# Side-chain fit between a minibinder and an iron-molybdenum cofactor biosynthesis domain

A site built from strands and an adjoining helix can pose a mixed chemical problem: a binder must cover hydrophobic side chains while accommodating the backbone groups, hydroxyls and charges around them. The site considered here belongs to a dinitrogenase iron-molybdenum cofactor biosynthesis domain-containing protein from Lachnospiraceae, and its partner is a 72-residue minibinder. All structures and effects described are computed predictions, and no binding has been measured.

Target sequence: MIIAVTYDPDNKEVFQHFEETRFFKLYNIEKNVIIDSSVASTDGQGHCALAGILRRIGVNAVICGDIEDNALVTLAQLGIRVFDGVYGSCDEAAEQFAKGNLDCCESTANCDMEEARLA

Starting design: SEEEEAFIEYLLAALERFESLSEEELEELFAEAAERFEEFEERNGGNAGFADFAFHIFRFRFRSAMRRKQNQ

In silico complex, binder last:
Amino acid sequence: MIIAVTYDPDNKEVFQHFEETRFFKLYNIEKNVIIDSSVASTDGQGHCALAGILRRIGVNAVICGDIEDNALVTLAQLGIRVFDGVYGSCDEAAEQFAKGNLDCCESTANCDMEEARLA
Amino acid sequence: SEEEEAFIEYLLAALERFESLSEEELEELFAEAAERFEEFEERNGGNAGFADFAFHIFRFRFRSAMRRKQNQ
């Protein structure tokens, strides 16, 4: 399983503005264990193009901070699970995901978006 | 860019072959892909854009496939 966390290289924390992220930290997870990680860059543009690339190369989930509804819907329609509202260390967020401790949107698509609409 | 998109398409086509290839064939395919990525980086002054992102994922997939084949 491959996940992508929006990455701030200055402090190694989850970058809070999904649409502006210039880096992702990528994690390869097998059997609840992170077996590989690396930081990859983007050009910082074309978030629709990014979503398409994520789907095409098989990223299963995205961990991020704040994300616009349009980007969230786009990722969800492509079958990419989104764990938004995450802050702090990227490595810790990925570890929590690997352990199954980031499951707010796991059972329902776009759980934050559904909650916002119901509220 | 067109060159960036062409490289990503190359990686995607290669990924579809991973399950059918032998361990030795897969190592050869990865070596070819790594050479093409290095050439792409050099042509673009070290800035690979989305090709960098795609190659990192490609390498993860390669390592996972190698582990599966070695565990047979």
């Amino acid at each position: 399983m491959i996940i992508a966390v929006t990455y701030d290289p200055d402090n190694k924390e989850v970058f809070q503005h999904f649409e502006e992220t210039r880096f992702f930290k990528l994690y390869n997870i097998e059997k609840n264990v992170i077996i590989d990680s690396s930081v990859a860059s983007t050009d910082g543009q074309g978030h629709c193009a990014l979503a398409g690339i994520l789907r095409r190369i098989g990223v299963n989930a995205v961990i991020c901070g704040d994300i616009e509804d349009n980007a969230l819907v786009t990722l969800a329609q492509l079958g990419i699970r989104v764990f938004d509202g995450v802050y702090g260390s990227c490595d810790e967020a990925a570890e929590q995901f690997a352990k199954g401790n980031l499951d707010c949107c796991e059972s329902t698509a776009n759980c934050d978006m559904e909650e916002a609409r119901l509220a | 860019s067109e060159e960036e998109e062409a490289f990503i398409e190359y990686l995607l086509a290669a990924l579809e072959r991973f399950e059918s290839l032998s361990e030795e064939e897969l190592e050869e395919l990865f070596a070819e892909a790594a050479e093409r990525f290095e050439e792409f980086e050099e042509r673009n002054g070290g800035n690979a854009g989305f090709a960098d992102f795609a190659f990192h994922i490609f390498r993860f997939r390669f390592r996972s496939a190698m582990r599966r084949k070695q565990n047979q």

In the starting model, the binder's third helix lays Phe50, Phe53, Ile57 and Phe60 across the target, with Asp52, His56, Arg61, Arg63 and Ser64 making polar contacts alongside. From its first helix, Glu5 and Glu9 form salt bridges with target Arg56. Each variant is made from, and compared with, the current lead, which is initially the starting design.

## The hydrophobic centre and its polar border

Once F53L is made, the binder is predicted to grip the target far more tightly than the starting design does. Leucine at this third-helix position retains the ring's contacts with target Phe24, Leu26, Ala40 and Ile57, but gives up target Ile53 and Leu54. The smaller side chain probably lets the helix settle more comfortably, despite its shorter reach. This variant becomes the current lead.

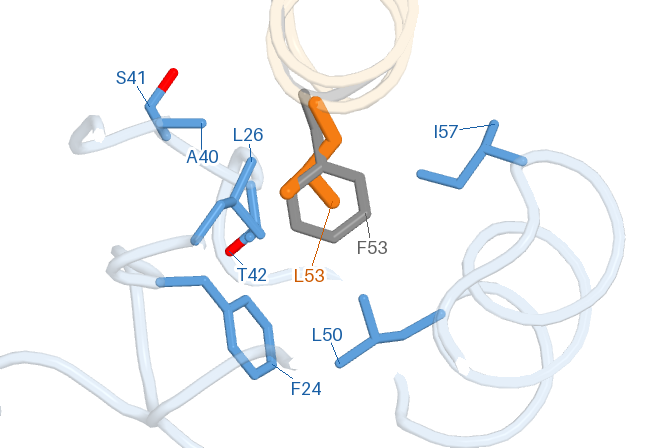
F53L, with the old side chain in gray, the new in orange, and target residues including Phe24, Leu26, Ala40 and Ile57 in blue. Here and below, any dashes link polar atoms that lie close in one sampled model; some don't hold up in repeat predictions, and the text doesn't count them.

After L53Y and I57M, the modelled binder holds on much more loosely than the current lead. Binder Tyr53 reaches further and hydrogen-bonds to the backbone of target Ala40 and Thr42, while binder Met57 loses target Leu26. The new bonds may not repay the cost of fitting a large, polar-tipped ring here, although methionine could share responsibility. Neither mutation is kept.

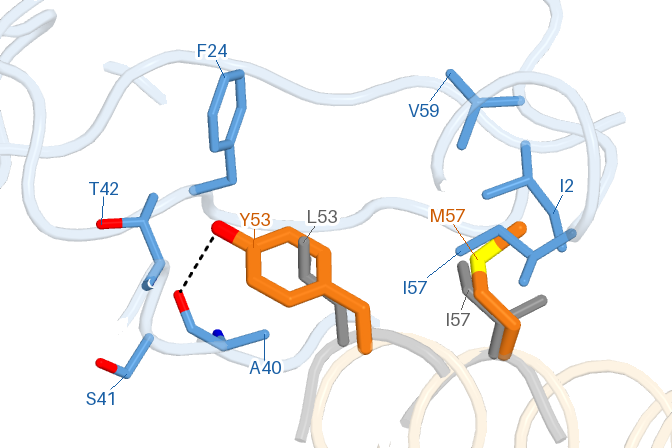
L53Y and I57M beside target Ile2, Phe24, Ala40, Thr42 and Ile57.

On this prediction, D52N would leave binding essentially unchanged. The binder's asparagine preserves aspartate's hydrogen bonds to the backbone and side chain of target Ser41, losing only the contact with target Ala40. The negative charge therefore appears dispensable, but the lead retains Asp52.

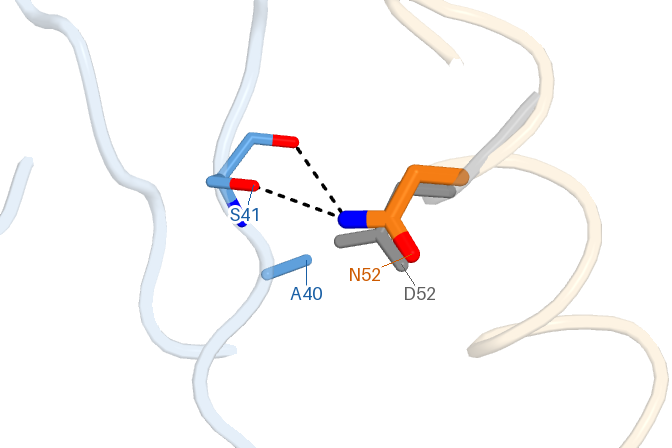
D52N beside target Ala40 and Ser41.

With S64A in place, the binder is expected to grip about as tightly as the current lead. Removing this hydroxyl, late in the third helix, removes a hydrogen bond to target Asn28, and binder Arg67 also loses its salt bridge to target Asp36. These peripheral interactions may be worth little because water competes for them. The mutation is not adopted.

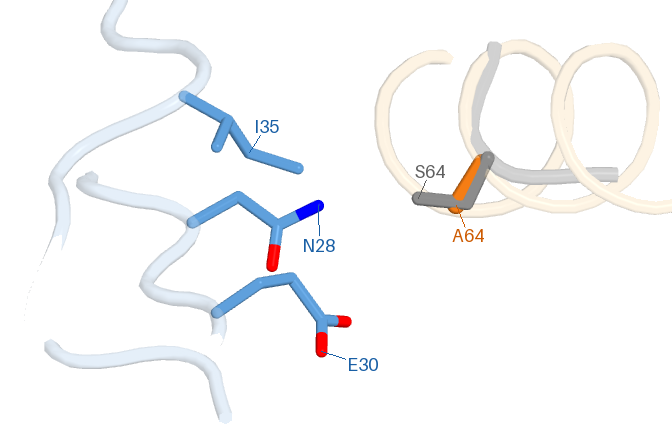
S64A near target Asn28, Glu30 and Ile35.

After G49N and L53I, the predicted hold is looser than the current lead's. Binder Asn49, in a loop, settles against target Asp43, whereas binder Ile53 keeps target Phe24 and Ala40 but loses Leu26 and Ile57. Isoleucine branches closer to the backbone than leucine and plausibly fills this space less well, though replacing a flexible glycine may also carry a cost. Both mutations are discarded.

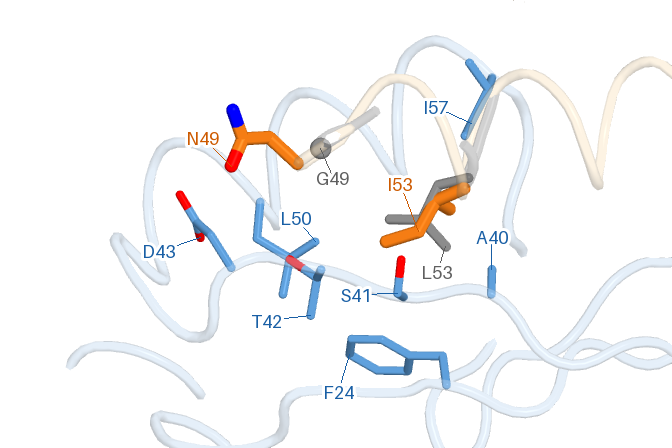
L53I and G49N with target Phe24, Ala40, Asp43 and Ile57.

## The first helix and the charged rim

According to the model, E4R with L15M would make binding stronger. Binder Glu4 has no lasting partner, whereas arginine forms a salt bridge with target Asp43. Position 15, also on the first helix, makes no sustained target contact as either leucine or methionine. Placing a positive charge near the acidic loop is the likelier explanation, although the pair does not isolate it. Both mutations enter the lead.

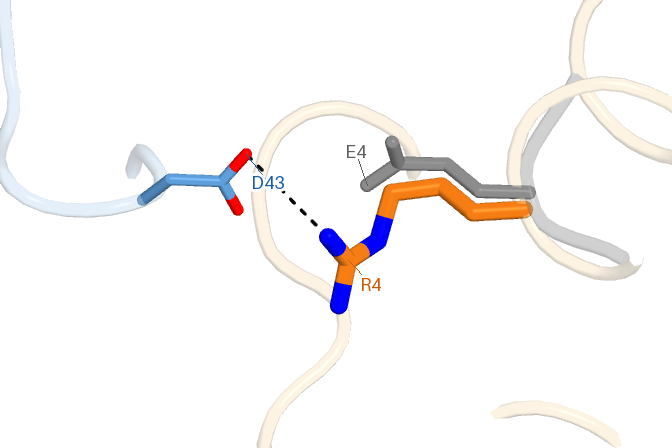
E4R beside target Asp43.

Once I8Y is made, the binder is predicted to grip far more loosely than the current lead. This first-helix residue only grazes target Ile53 and Arg56 before and after, so the contacts do not explain the result. The bulkier ring might disturb the binder's own packing. Binder Ile8 stays.

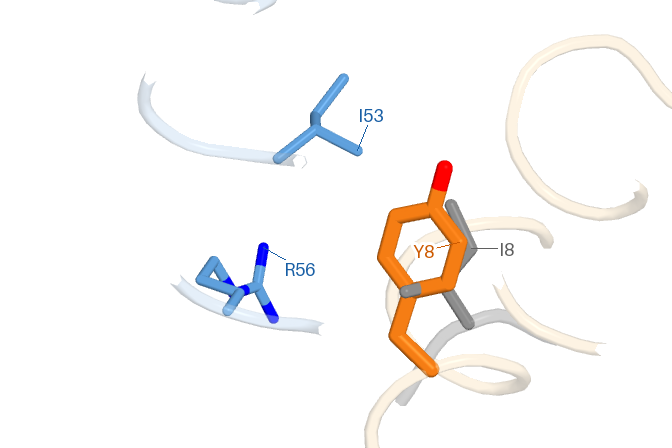
I8Y near target Ile53 and Arg56.

## Along the target's strand and adjoining helix

After D52N and H56M, the modelled binder holds on more loosely than the current lead. Binder Asn52 keeps the backbone hydrogen bond to target Ser41 but loses the one to its hydroxyl. One turn along, binder Met56 touches target Ala40 without reaching Leu26 as histidine does. Since D52N alone is tolerated in an earlier lead, suspicion falls on methionine or on the combination. Neither is retained.

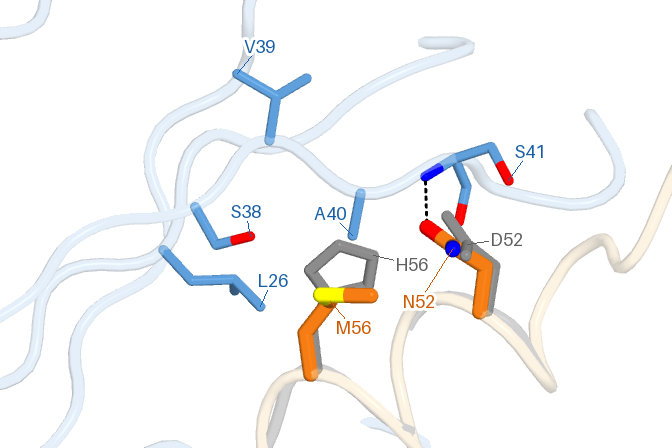
H56M and D52N with target Leu26, Ser38, Ala40 and Ser41.

On this prediction, F50L with D52L would weaken binding. Binder Leu52 cannot reproduce aspartate's hydrogen bonds to target Ser41. Binder Leu50 gains target Gln45, but loses phenylalanine's contacts with target Asp43, Ala49 and Leu50. Leaving the strand's polar groups without a partner is a plausible penalty, though it cannot be separated from the loss of the ring. The lead is unchanged.

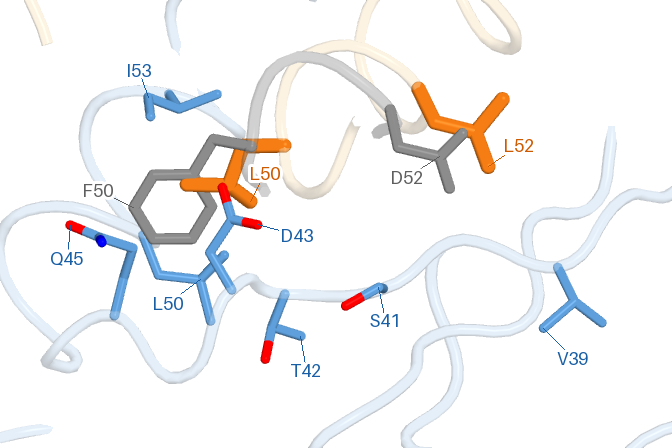
F50L and D52L among target Ser41, Thr42, Asp43, Gln45, Leu50 and Ile53.

Once R4Y and F60W are made, the expected grip is looser than the current lead's. Binder Tyr4 trades the salt bridge with target Asp43 for contact with target Ile53. Binder Trp60 keeps phenylalanine's neighbours and adds a hydrogen bond to target Asp36, while binder Ser64 loses its bond to target Asn28. Either the missing charge or the larger ring could account for the decline, and both mutations are dropped.

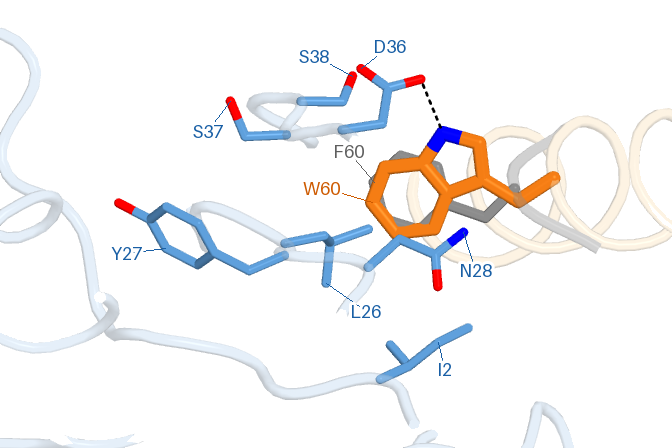
F60W against target Ile2, Leu26, Asn28 and Asp36.

After L12R and D52P, the binder is predicted to hold on far more loosely than the current lead. Binder Pro52 abandons target Ala40 and Ser41, and proline, lacking a backbone amide hydrogen, may also distort the third helix. On the first helix, binder Arg12 lies against target Arg56, which leucine only brushes, bringing like charges together. Both changes are plausible liabilities, and neither is carried forward.

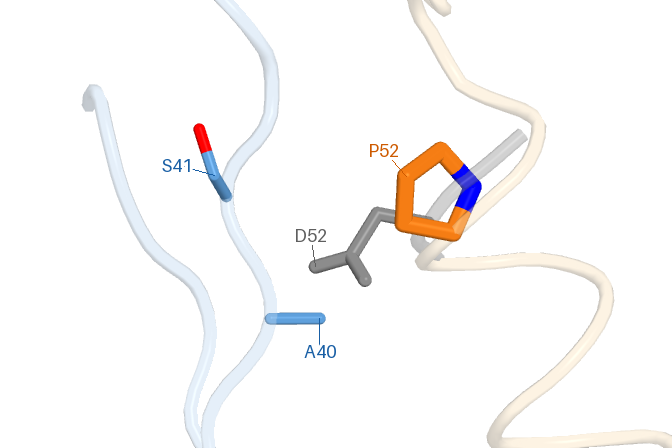
D52P beside target Ala40 and Ser41.

In the model, I8T with I57T would make binding weaker. Binder Thr57 still meets target Ile57 but loses target Ile2 and Leu26, while binder Thr8 remains at the margin near target Arg56. A shorter, polar side chain probably covers the hydrophobic strand surface poorly, and either threonine could also destabilize its helix. The lead keeps both isoleucines.

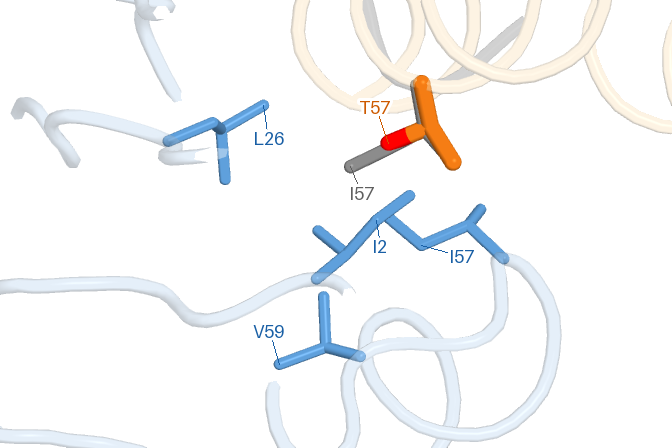
Binder mutation I57T with target Ile2, Leu26, Ile57 and Val59.

With H56E and R63Y in place, the predicted grip is about as tight as the current lead's. Binder Glu56 exchanges contacts with target Leu26 and Ala40 for a hydrogen bond to target Ser38. Binder Tyr63 gives up the salt bridge to target Asp36, but binder Arg59 takes that partner, and binder Arg67 pairs with target Glu30. Neighbouring arginines may thus compensate for one another. The variant is not adopted.

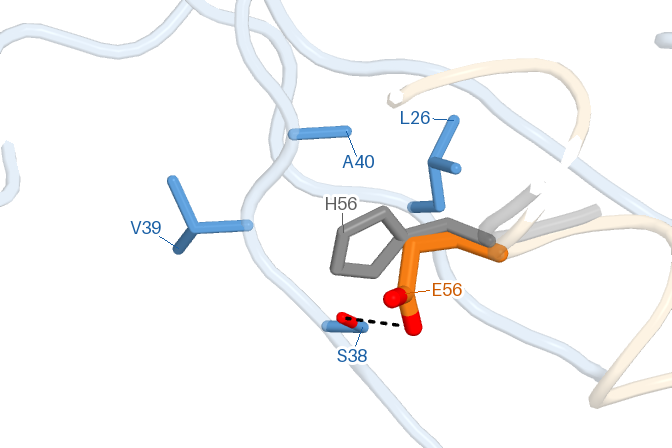
H56E beside target Leu26, Ser38, Val39 and Ala40.

## The nonpolar face of the third helix and its flanking charges

After F50Y and F60L, the modelled binder holds on more tightly than the current lead. Binder Tyr50 retains only target Ile53. Binder Leu60 still covers target Ile2, Leu26 and Asp36 through Ser38, but releases Tyr27 and Asn28, and binder Arg61 gains a hydrogen bond to the backbone of target Ile57. The reduced packing does not itself explain the improvement; the helix may simply sit better. Neither mutation can be credited alone, and both join the lead.

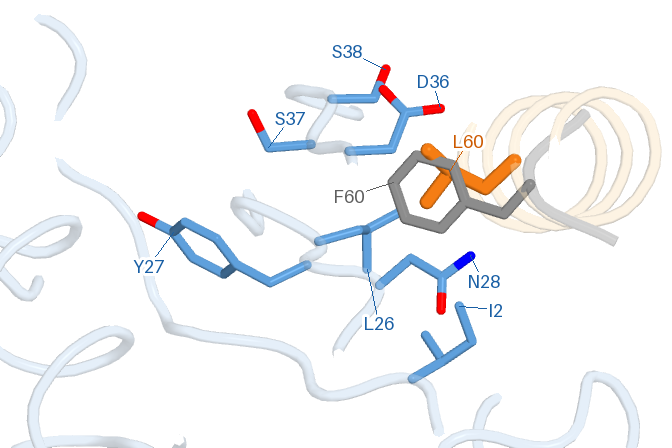
F60L against target Ile2, Leu26, Tyr27, Asn28 and Asp36 through Ser38.

On this prediction, L53A with R67E would make binding much weaker. Binder Ala53 loses target Phe24 and only skims leucine's other partners, probably leaving a gap at the centre. Near the helix's end, binder Glu67 loses arginine's salt bridge to target Asp36. That bridge also disappears in the S64A variant without evident cost, which points toward the alanine, although charge reversal may add repulsion. Both mutations are rejected.

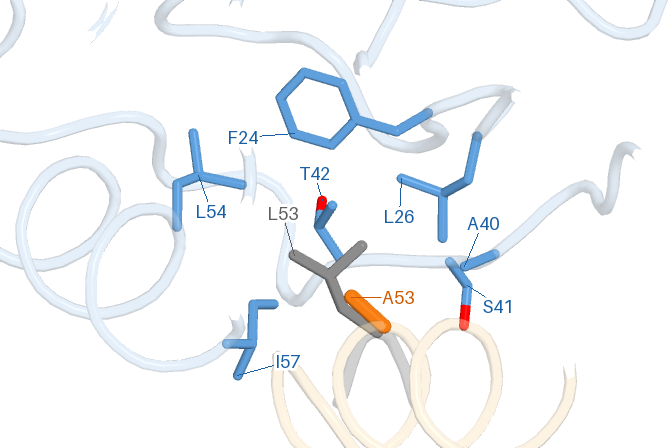
L53A among target Phe24, Leu26, Ala40 and Ile57.

Once E9D and I57V are made, the binder is expected to grip about as tightly as the current lead. Binder Asp9 maintains the salt bridge with target Arg56, and binder Val57 loses target Ile2 while keeping Leu26 and Ile57. A slightly smaller side chain that remains nonpolar appears sufficient here. The lead stays as it is.

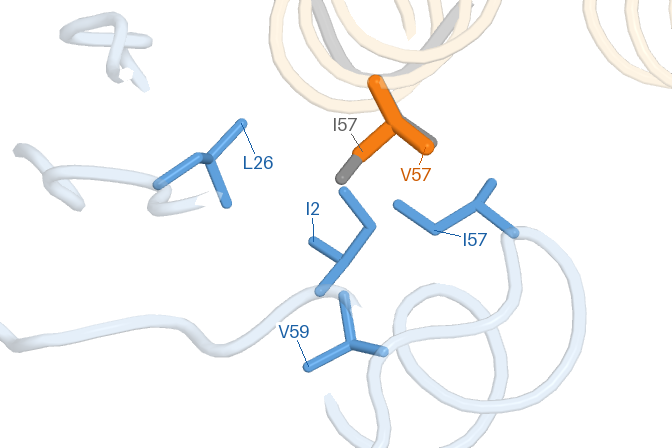
Binder mutation I57V with target Ile2, Leu26, Ile57 and Val59.

After L53E, the computed hold is far looser than the current lead's. The binder's glutamate touches only target Ala40, losing Phe24, Leu26 and Ile57. A carboxylate is costly to remove from water, and these nonpolar neighbours presumably offer nothing in return. This single mutation directly shows the model's sensitivity to binder position 53, where leucine is retained.

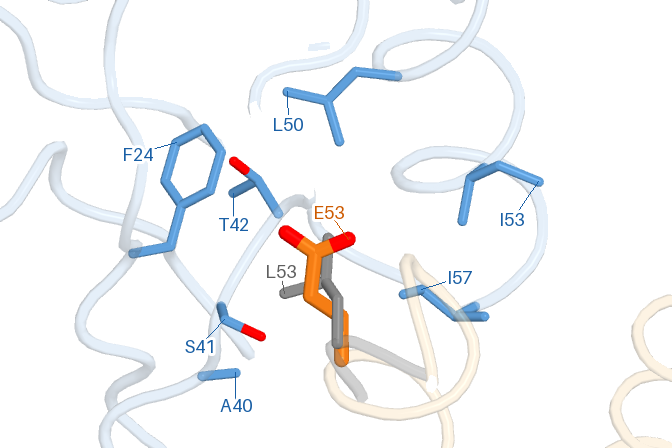
L53E among target Phe24, Ala40, Leu50 and Ile57.

According to the model, E9D alone would make no appreciable difference to binding. The shorter acid on the binder's first helix again pairs with target Arg56, whose long, flexible side chain can probably absorb the change in reach. The lead keeps Glu9.

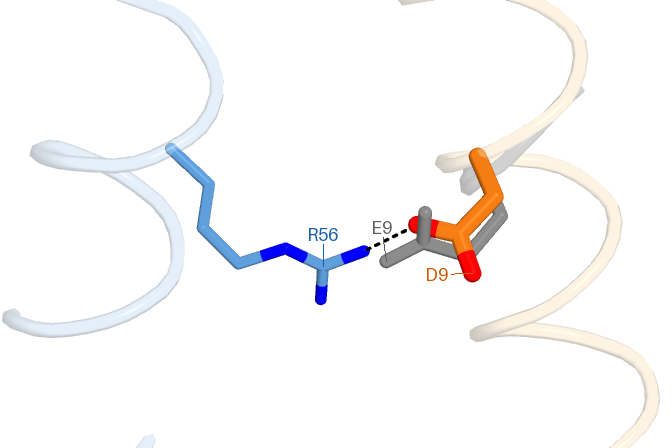
E9D beside target Arg56.

With I57L and L60I in place, the predicted grip roughly matches the current lead's. Binder Leu57 keeps target Ile2 and Ile57 but loses Leu26. Binder Ile60 keeps target Leu26 and Ser38, gains Asn28, and loses Ile2, Asp36 and Ser37. Between them, the two isomers still cover the same hydrophobic residues, which may explain the tolerance. Neither is adopted.

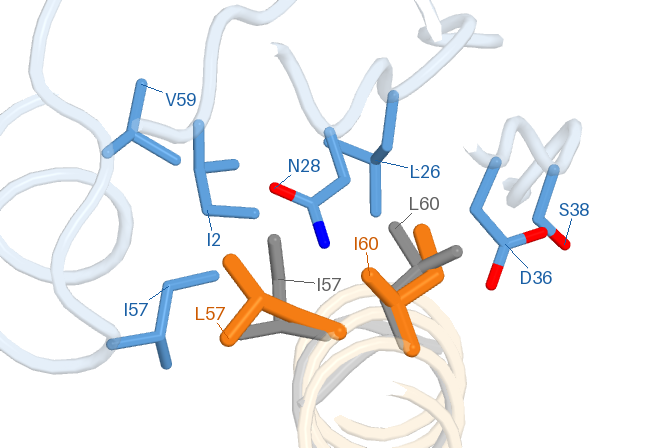
L60I and I57L with target Ile2, Leu26, Asn28, Ser38 and Ile57.

## The interface as a whole

The best design overall carries E4R, L15M, F50Y, F53L and F60L. It is predicted to bind far better than the starting design, and its interface is modelled with confidence.

Final design: SEEREAFIEYLLAAMERFESLSEEELEELFAEAAERFEEFEERNGGNAGYADLAFHIFRLRFRSAMRRKQNQ

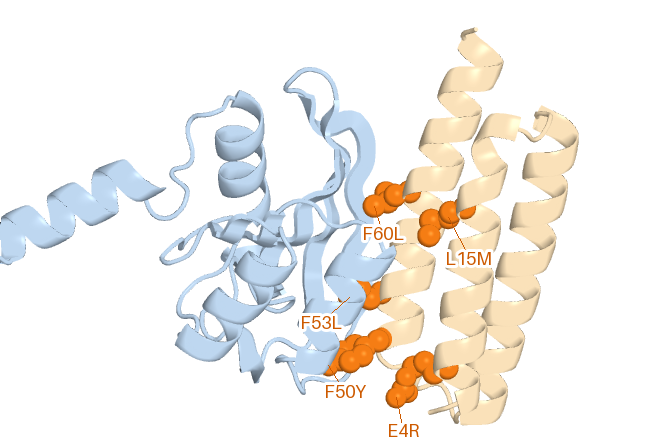
The final complex, with the target in pale blue, the binder in pale orange, and side chains that differ from the start as orange spheres.

The predictions favor a helix that presents medium-sized aliphatic side chains to target Ile2, Phe24, Leu26, Ala40 and Ile57. The clearest preference is for leucine at binder position 53. Phenylalanine and glutamate each fare far worse there, and the paired variants containing tyrosine, isoleucine or alanine all lose ground. Binder position 57 accepts isoleucine, valine or leucine, whereas methionine and threonine appear only in disfavored pairs. Position 60 suits leucine or isoleucine, at least alongside tyrosine at position 50.

Around this centre, the predictions favor aspartate or asparagine at binder position 52 to hydrogen-bond with target Ser41, and a polar residue such as histidine or glutamate at position 56. They also support arginine at binder position 4 opposite target Asp43, introduced together with Met15, and accept either acid at position 9 opposite target Arg56. Binder positions 63 and 64 appear more forgiving. The changes to avoid, on these predictions, are tyrosine at binder position 8, probably leucine or proline at 52, and above all a negative charge, an aromatic ring or a very small side chain at 53.